The target is a bacterial bleomycin resistance family protein.

Target sequence: MSSTTTVKGIDAKVECIIPILNVKSLAASMDYYVNVLGFRVEWDWGDPPDVGSVERDGYSIMLVEGEQGHAGTWLWMGVEDGDRYYEEYKASGARIHEHPVNYPWAYEFRVEDLDGHVIRIGSGPKDNESHDH

Starting binder sequence: SKALKALRRQVRQAKGMRRTEGGKEFYELLKKVLSKVEKNGGYSEERQQKIADVIDDFVKDDPAAVHSLKKVRSLEEELEALL

The predicted pose of the binder on its target:
Amino acid sequence: MSSTTTVKGIDAKVECIIPILNVKSLAASMDYYVNVLGFRVEWDWGDPPDVGSVERDGYSIMLVEGEQGHAGTWLWMGVEDGDRYYEEYKASGARIHEHPVNYPWAYEFRVEDLDGHVIRIGSGPKDNESHDH
Amino acid sequence: SKALKALRRQVRQAKGMRRTEGGKEFYELLKKVLSKVEKNGGYSEERQQKIADVIDDFVKDDPAAVHSLKKVRSLEEELEALL
């Protein structure tokens, strides 16, 4: 679907938005994202590789050694089933910050990667349960 | 040769970049370059290495450039001067 709506004279669509996360070790980070967080390798580059991309369900995250990006970047990852992701990530050994919280706007928990980037994992709130805020 | 091995590795590594139009064109460009280098036994190892270095610098200078059709097409023009 091509957009027929122009935003302030821009006559071109966005093709993608891809976060770029700075990491100390691409090999270690790719292993964590793939084997702990359930992503797959999309691509890497170099010999040995020092930049790459992981993907899950059509959404990519770039992981870059060196100076590009910032430490401690936050991402929100909307999922169909927050309980299933929480149980999966507990079983895989993900660095979970907090147990799930059922806010009025979302049921969510947080994981941290090896470099301090945070992924907030959220699904729809559980209306038939207490809300914590 | 070492240069040819690098070009083959670059093609392998670029295969996963195909989710964007830029990445598709980058992959096809690298395949075309490798094919031309392999078919022309007259390319010196130095020239092959220069080609591989230009490609490597393109990605290393700005990894996001692989997703830009405009930047990939500029790379193609640069490589055509070497081929």

Every structure and outcome here is a computed prediction, and none comes from a measurement.

## Two sites on helix 1

What does Q10F+R19Q do to the binder? The pair is predicted to be tolerated, with no real gain, so the parent sequence stays. Phe10 rests against the target's Trp45, as Gln10 did. Gln19 hydrogen bonds to target Glu42 and Ser60 but gives up arginine's salt bridge to Glu42 and its bond to the Gly58 backbone. The remaining polar contacts may be enough to compensate.

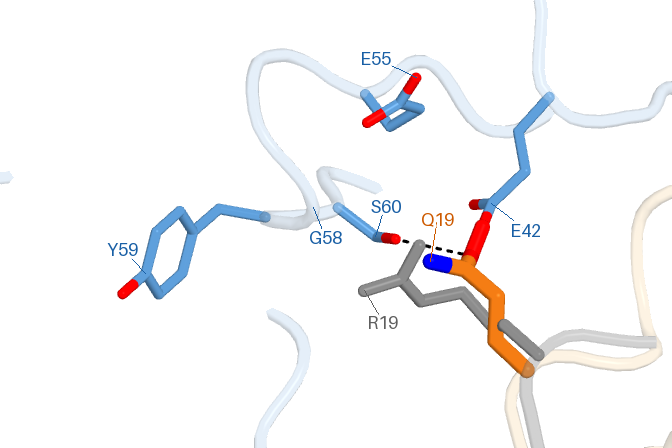
R19Q, with the old side chain in gray, the new in orange, and target residues including Glu42, Gly58 and Ser60 in blue. Here and below, any dashes link polar atoms that lie close in one sampled model; the text follows the consensus of the predictions, so the two can differ.

## Leucine and isoleucine

How does Q13L+F26I fare? By the model, this mutant is far less likely to bind. Leu13 still touches target Trp45 but cannot make glutamine's hydrogen bonds to Asp44 and the Gly46 backbone. Ile26 loses the contact Phe26 had with Trp45, as do the binder's Leu30 and Lys60. Either mutation could be responsible.

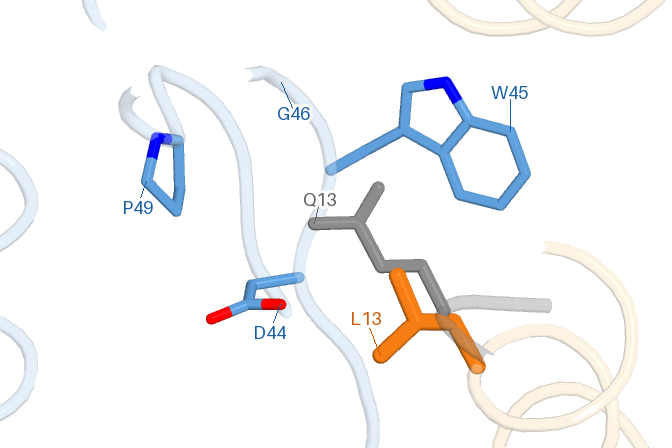
Q13L beside target Asp44, Trp45 and Gly46.

## Two aromatic rings

What happens with G16Y+V59W? It is predicted to be severely damaging. In the parent sequence, Gly16 only grazes target Glu42 and Trp43, while Val59 sits against Trp45. The mutant cannot be placed reliably on the target, so crowding by the new rings is only a guess.

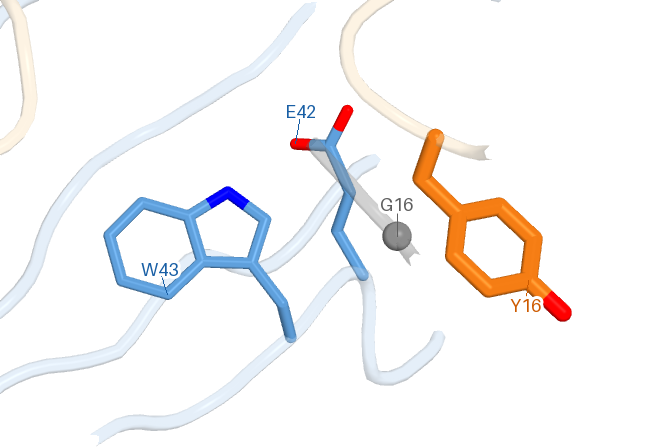
G16Y near target Glu42 and Trp43.

## Replacing two lysines

Does K32Y+K70T make a difference? It is predicted to strengthen binding, and the mutant becomes the parent sequence. Neither position touches the target consistently, before or after, and binder Lys60 loses its contacts with target Trp45 and Asp50. The contacts do not explain this gain.

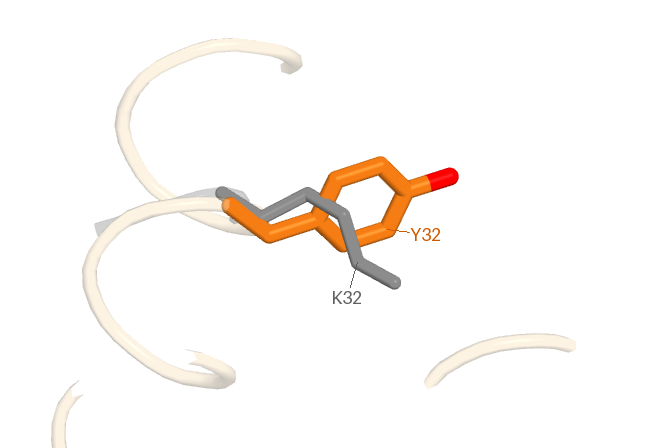
K32Y, with no target residue close enough to show.

## Arginine in, arginine out

How does G16R+R19Q compare? It is predicted to weaken binding sharply. Arg16 leans on target Trp43, while Gln19 holds Glu42 without a salt bridge and loses the links to Gly58 and Ser60. Since R19Q was tolerated alongside Q10F, suspicion falls on replacing the binder's tiny Gly16.

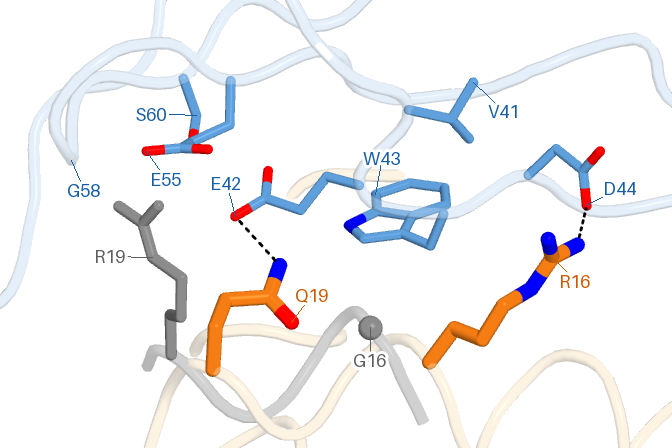
G16R and R19Q facing target Glu42, Trp43, Gly58 and Ser60.

## Two methionines

What comes of Q10M+K71M? The mutant is more likely to bind, by the model, and both mutations carry forward. Met10 keeps the contact with target Trp45, and its nonpolar side chain may suit the ring better than glutamine's amide. Met71 makes no lasting contact, but nearby binder residues His67 and Leu69 now reach target Cys16 and Glu15, respectively. Either mutation could supply the benefit.

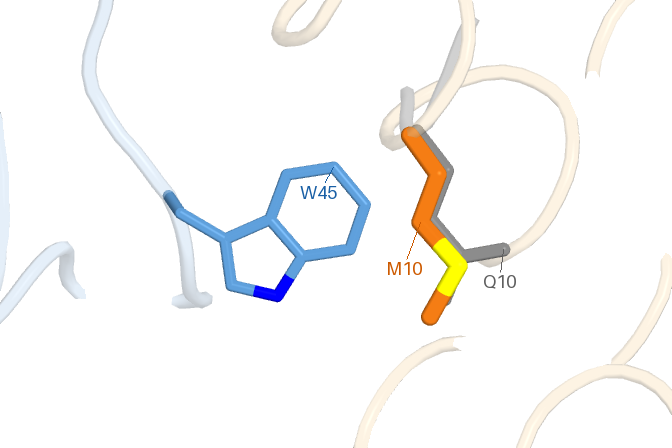
Q10M next to target Trp45.

## Helices 4 and 5

Where does H67R+S74A leave the design? It is about as likely to bind, by the model, so the parent sequence is kept. Arg67 retains histidine's contacts with target Cys16 and Ile18, adding Met62, a salt bridge to Glu42 and a hydrogen bond to Ser60. Position 74 stays off the interface. Binder Thr20 and Leu69 lose their contacts, perhaps offsetting the gains.

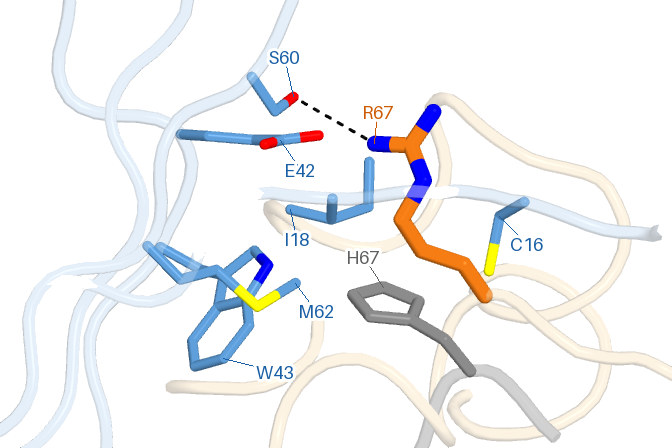
H67R among target Cys16, Ile18, Glu42, Ser60 and Met62.

## Helix 1 and its loop

What is the effect of G16L+T20W? The pair is predicted to be damaging. Leu16 meets target Trp43, and Trp20 extends threonine's contact with target Cys16 to Ile18 and Glu42. These added contacts do not account for the decline, though it fits a preference for glycine at binder position 16.

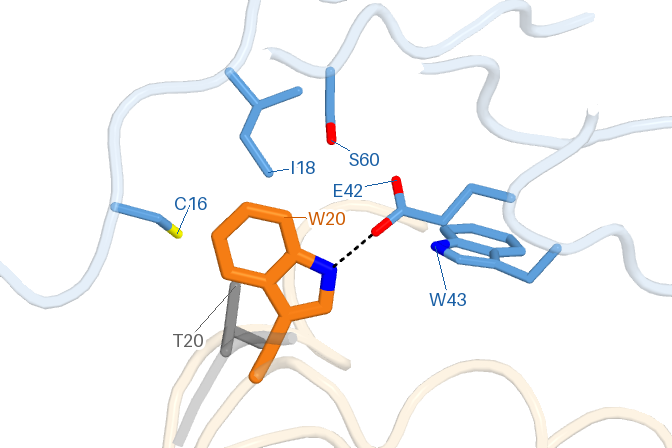
T20W alongside target Cys16, Ile18 and Glu42.

## Shifting the charge

How does the binder respond to Q13R+D56G? It becomes much less likely to bind, by the model. Arg13 forms salt bridges with target Asp44 and Asp47, but Gly56 loses aspartate's hydrogen bond to Trp45, and binder Leu30 slips off that ring. Glycine may also destabilize helix 3.

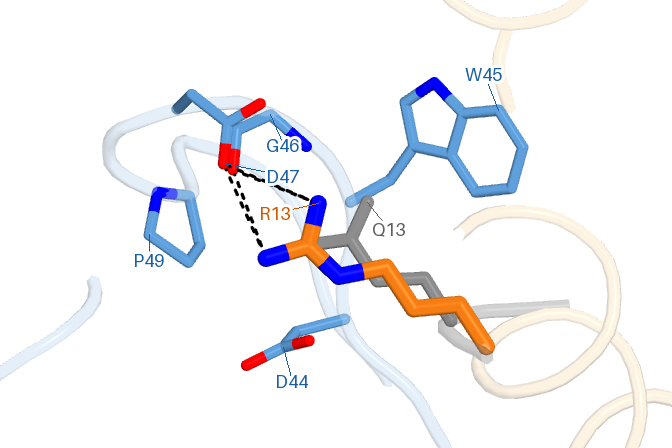
Q13R with target Asp44, Trp45, Gly46 and Asp47.

## Two arginines

And what about Q13R+L69R? This pair is predicted to weaken binding. Arg13 again pairs with both target aspartates, while Arg69 trades a backbone hydrogen bond to target Glu15 for a salt bridge. Both Q13R mutants lose the contact between binder Leu30 and target Trp45, suggesting that arginine disturbs packing even where its charge is a good match.

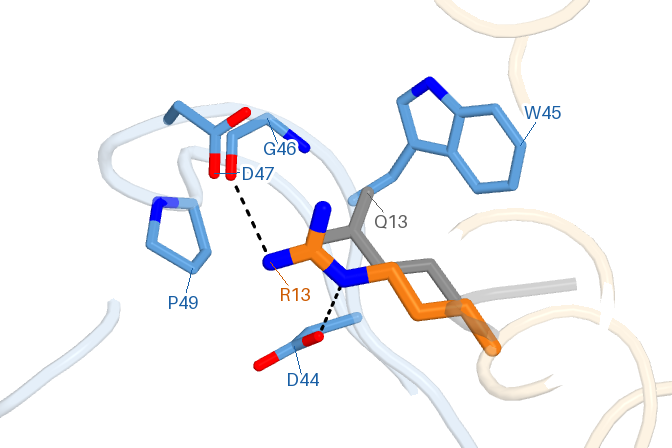
Q13R beside the target stretch from Asp44 to Asp47.

## Positions 16 and 56

What does G16R+D56L bring? It is predicted to be highly damaging. Arg16 bonds to the backbone of target Glu42, and Leu56 touches Trp45 but can hydrogen bond to it only through its backbone. Binder Gln13 rearranges its hydrogen bonds, losing target Gly46, and Leu30 leaves Trp45. Bulk at position 16 may be displacing helix 1.

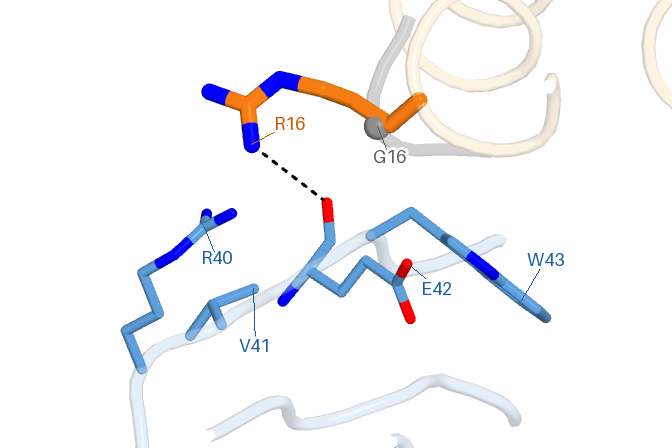
G16R near target Arg40, Glu42 and Trp43.

## Two basic residues

How does R9K+K60L turn out? The mutations are predicted to weaken binding greatly. Lys9 loses arginine's contact with target Asp47, and Leu60 keeps Trp45 but cannot form lysine's salt bridge to Asp50. Binder Gln13 also loses its original hydrogen bonds. Together, the two original residues may steady the binder against this acidic loop.

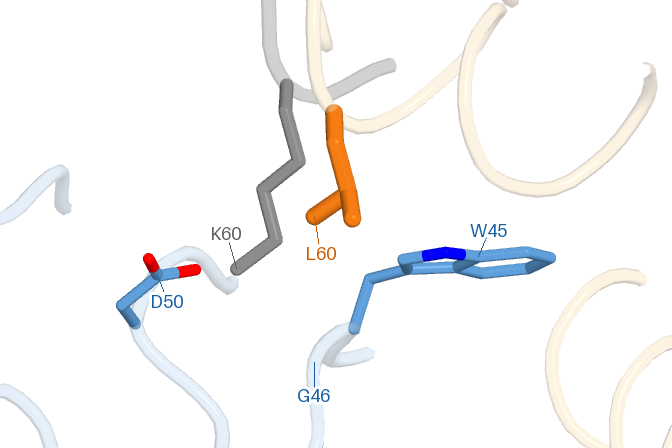
K60L with target Trp45, Gly46 and Asp50.

## Helices 2 and 4

What follows from L30F+A64L? By the model, binding is far less likely. Leu30 had rested on target Trp45, while Ala64 only brushed Ile20 and Met62. No dependable complex emerges for the mutant, possibly because one or both sites lack room for a larger side chain.

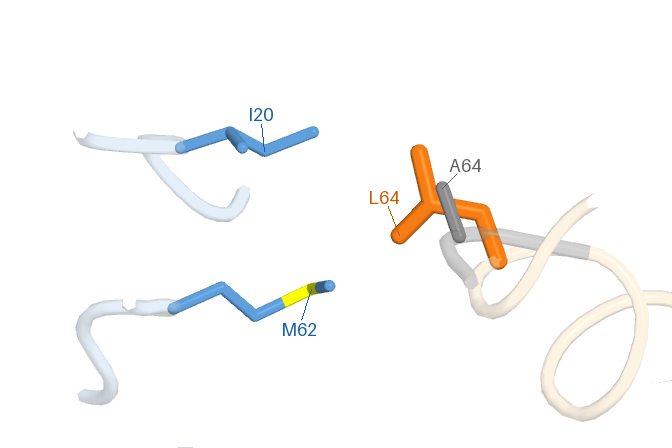
A64L facing target Ile20 and Met62.

## Tyrosine and tryptophan

Does Q13Y+L30W change the picture? It is predicted to be very damaging. Both original residues touch target Trp45, and Gln13 also hydrogen bonds on either side of it. Large rings might disrupt that arrangement, but the mutant's placement is too uncertain to tell.

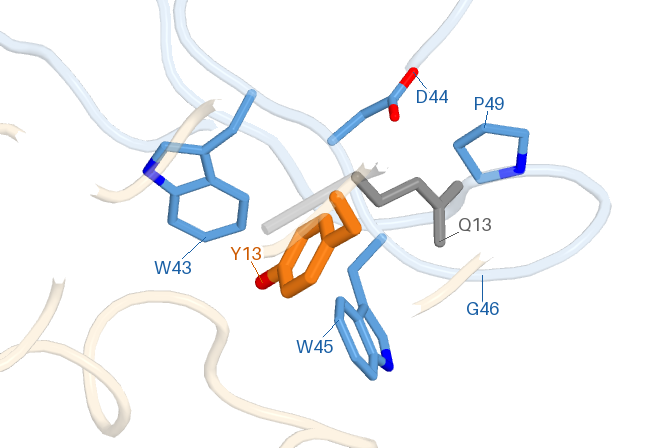
Q13Y, overlaid on the parent's pose, near target Asp44, Trp45 and Gly46.

## From polar to nonpolar

How does Q13F+D56I perform? This mutant is much less likely to bind, by the model, and has no trustworthy docked structure. Neither new side chain can hydrogen bond, so a plausible cause is losing the bonds from Gln13 to target Asp44 and Gly46, and from Asp56 to target Trp45.

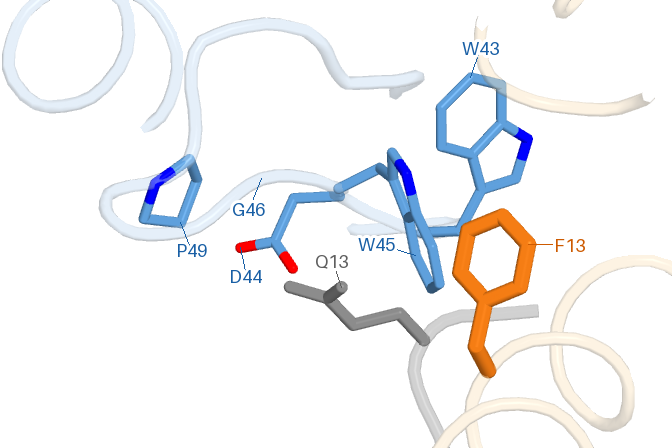
Q13F alongside target Trp43, Asp44, Trp45 and Gly46.

## Removing opposite charges

What happens under R19A+D62Y? The pair is predicted to weaken binding substantially. Ala19 cannot replace arginine's links to target Glu42, Gly58 and Ser60. Asp62 only skimmed target Gln68, and Tyr62 finds no stable partner. Position 19 looks the likelier cause, since the tolerated glutamine kept part of that network.

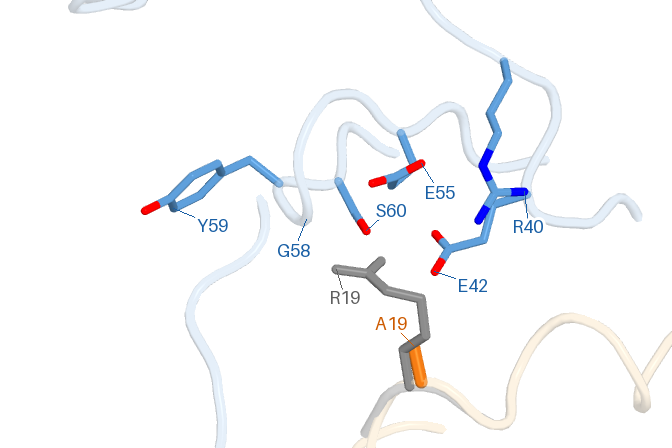
R19A opposite target Glu42, Gly58 and Ser60.

## Alanine and arginine

What does G22A+H67R do? It is predicted to be advantageous, and both mutations are kept. Arg67 preserves the contacts with target Cys16 and Ile18 and adds a hydrogen bond to Ser60. Binder Val59 gains target Trp43, and binder Pro63 gains Met62. Ala22 has no regular target contact but may stabilize helix 2. H67R brought no gain with S74A, which hints that Ala22 matters, although neither mutation is tested alone.

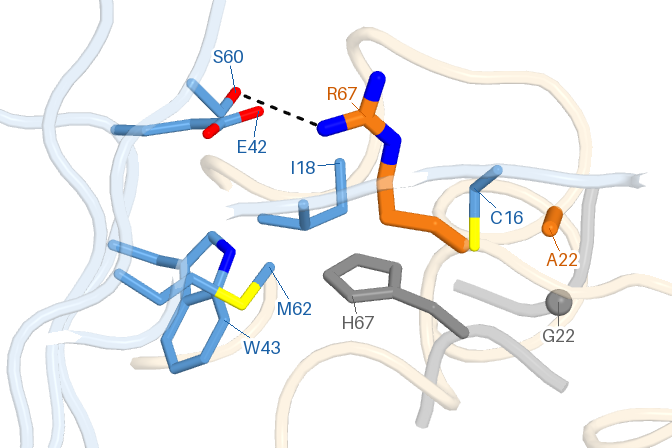
H67R and G22A, with target Cys16, Ile18, Ser60 and Met62.

## What this target wants

The best design combines Q10M+G22A+K32Y+H67R+K70T+K71M and is far more likely to bind than the starting binder, by the model.

Its sequence: SKALKALRRMVRQAKGMRRTEAGKEFYELLKYVLSKVEKNGGYSEERQQKIADVIDDFVKDDPAAVRSLTMVRSLEEELEALL

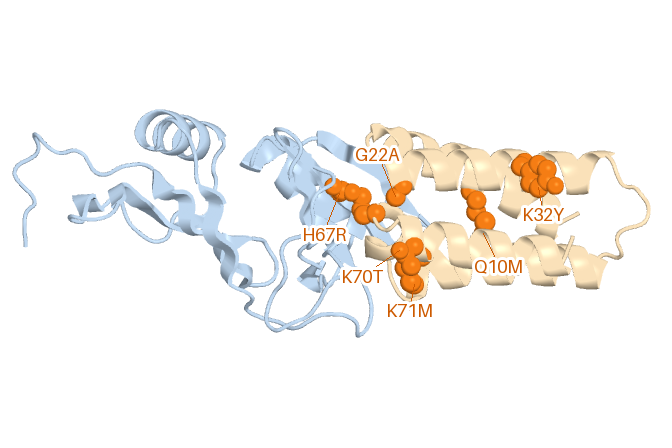
The final complex, with the target in pale blue, the binder in pale orange and mutated side chains as orange spheres.

The predictions favor a mostly nonpolar pocket around target Trp45, built from binder Met10, Met17, Phe26, Leu30, Ile55 and Val59, with a hydrogen bond from Asp56. Nearby, the compact Pro63 and Ala64 cover target Ile18, Ile20 and Met62.

Around that core, they favor specific polar partners: binder Gln13 for target Asp44 and Gly46, binder Lys60 for target Asp50, and arginine, or perhaps glutamine, at position 19 for target Glu42 and Ser60. In the best design, binder Arg9 also meets target Asp47, while Arg67 and Thr70 hydrogen bond to target Ser60 and Glu15, respectively.

The predictions disfavor bulk at binder Gly16, aromatic rings at Leu30, and the tested replacements of Gln13 and Asp56, though each lesson is inferred from paired mutations. Extra salt bridges do not guarantee a better prediction, and every gain includes a mutation with no steady target contact, so positions outside the interface deserve attention too.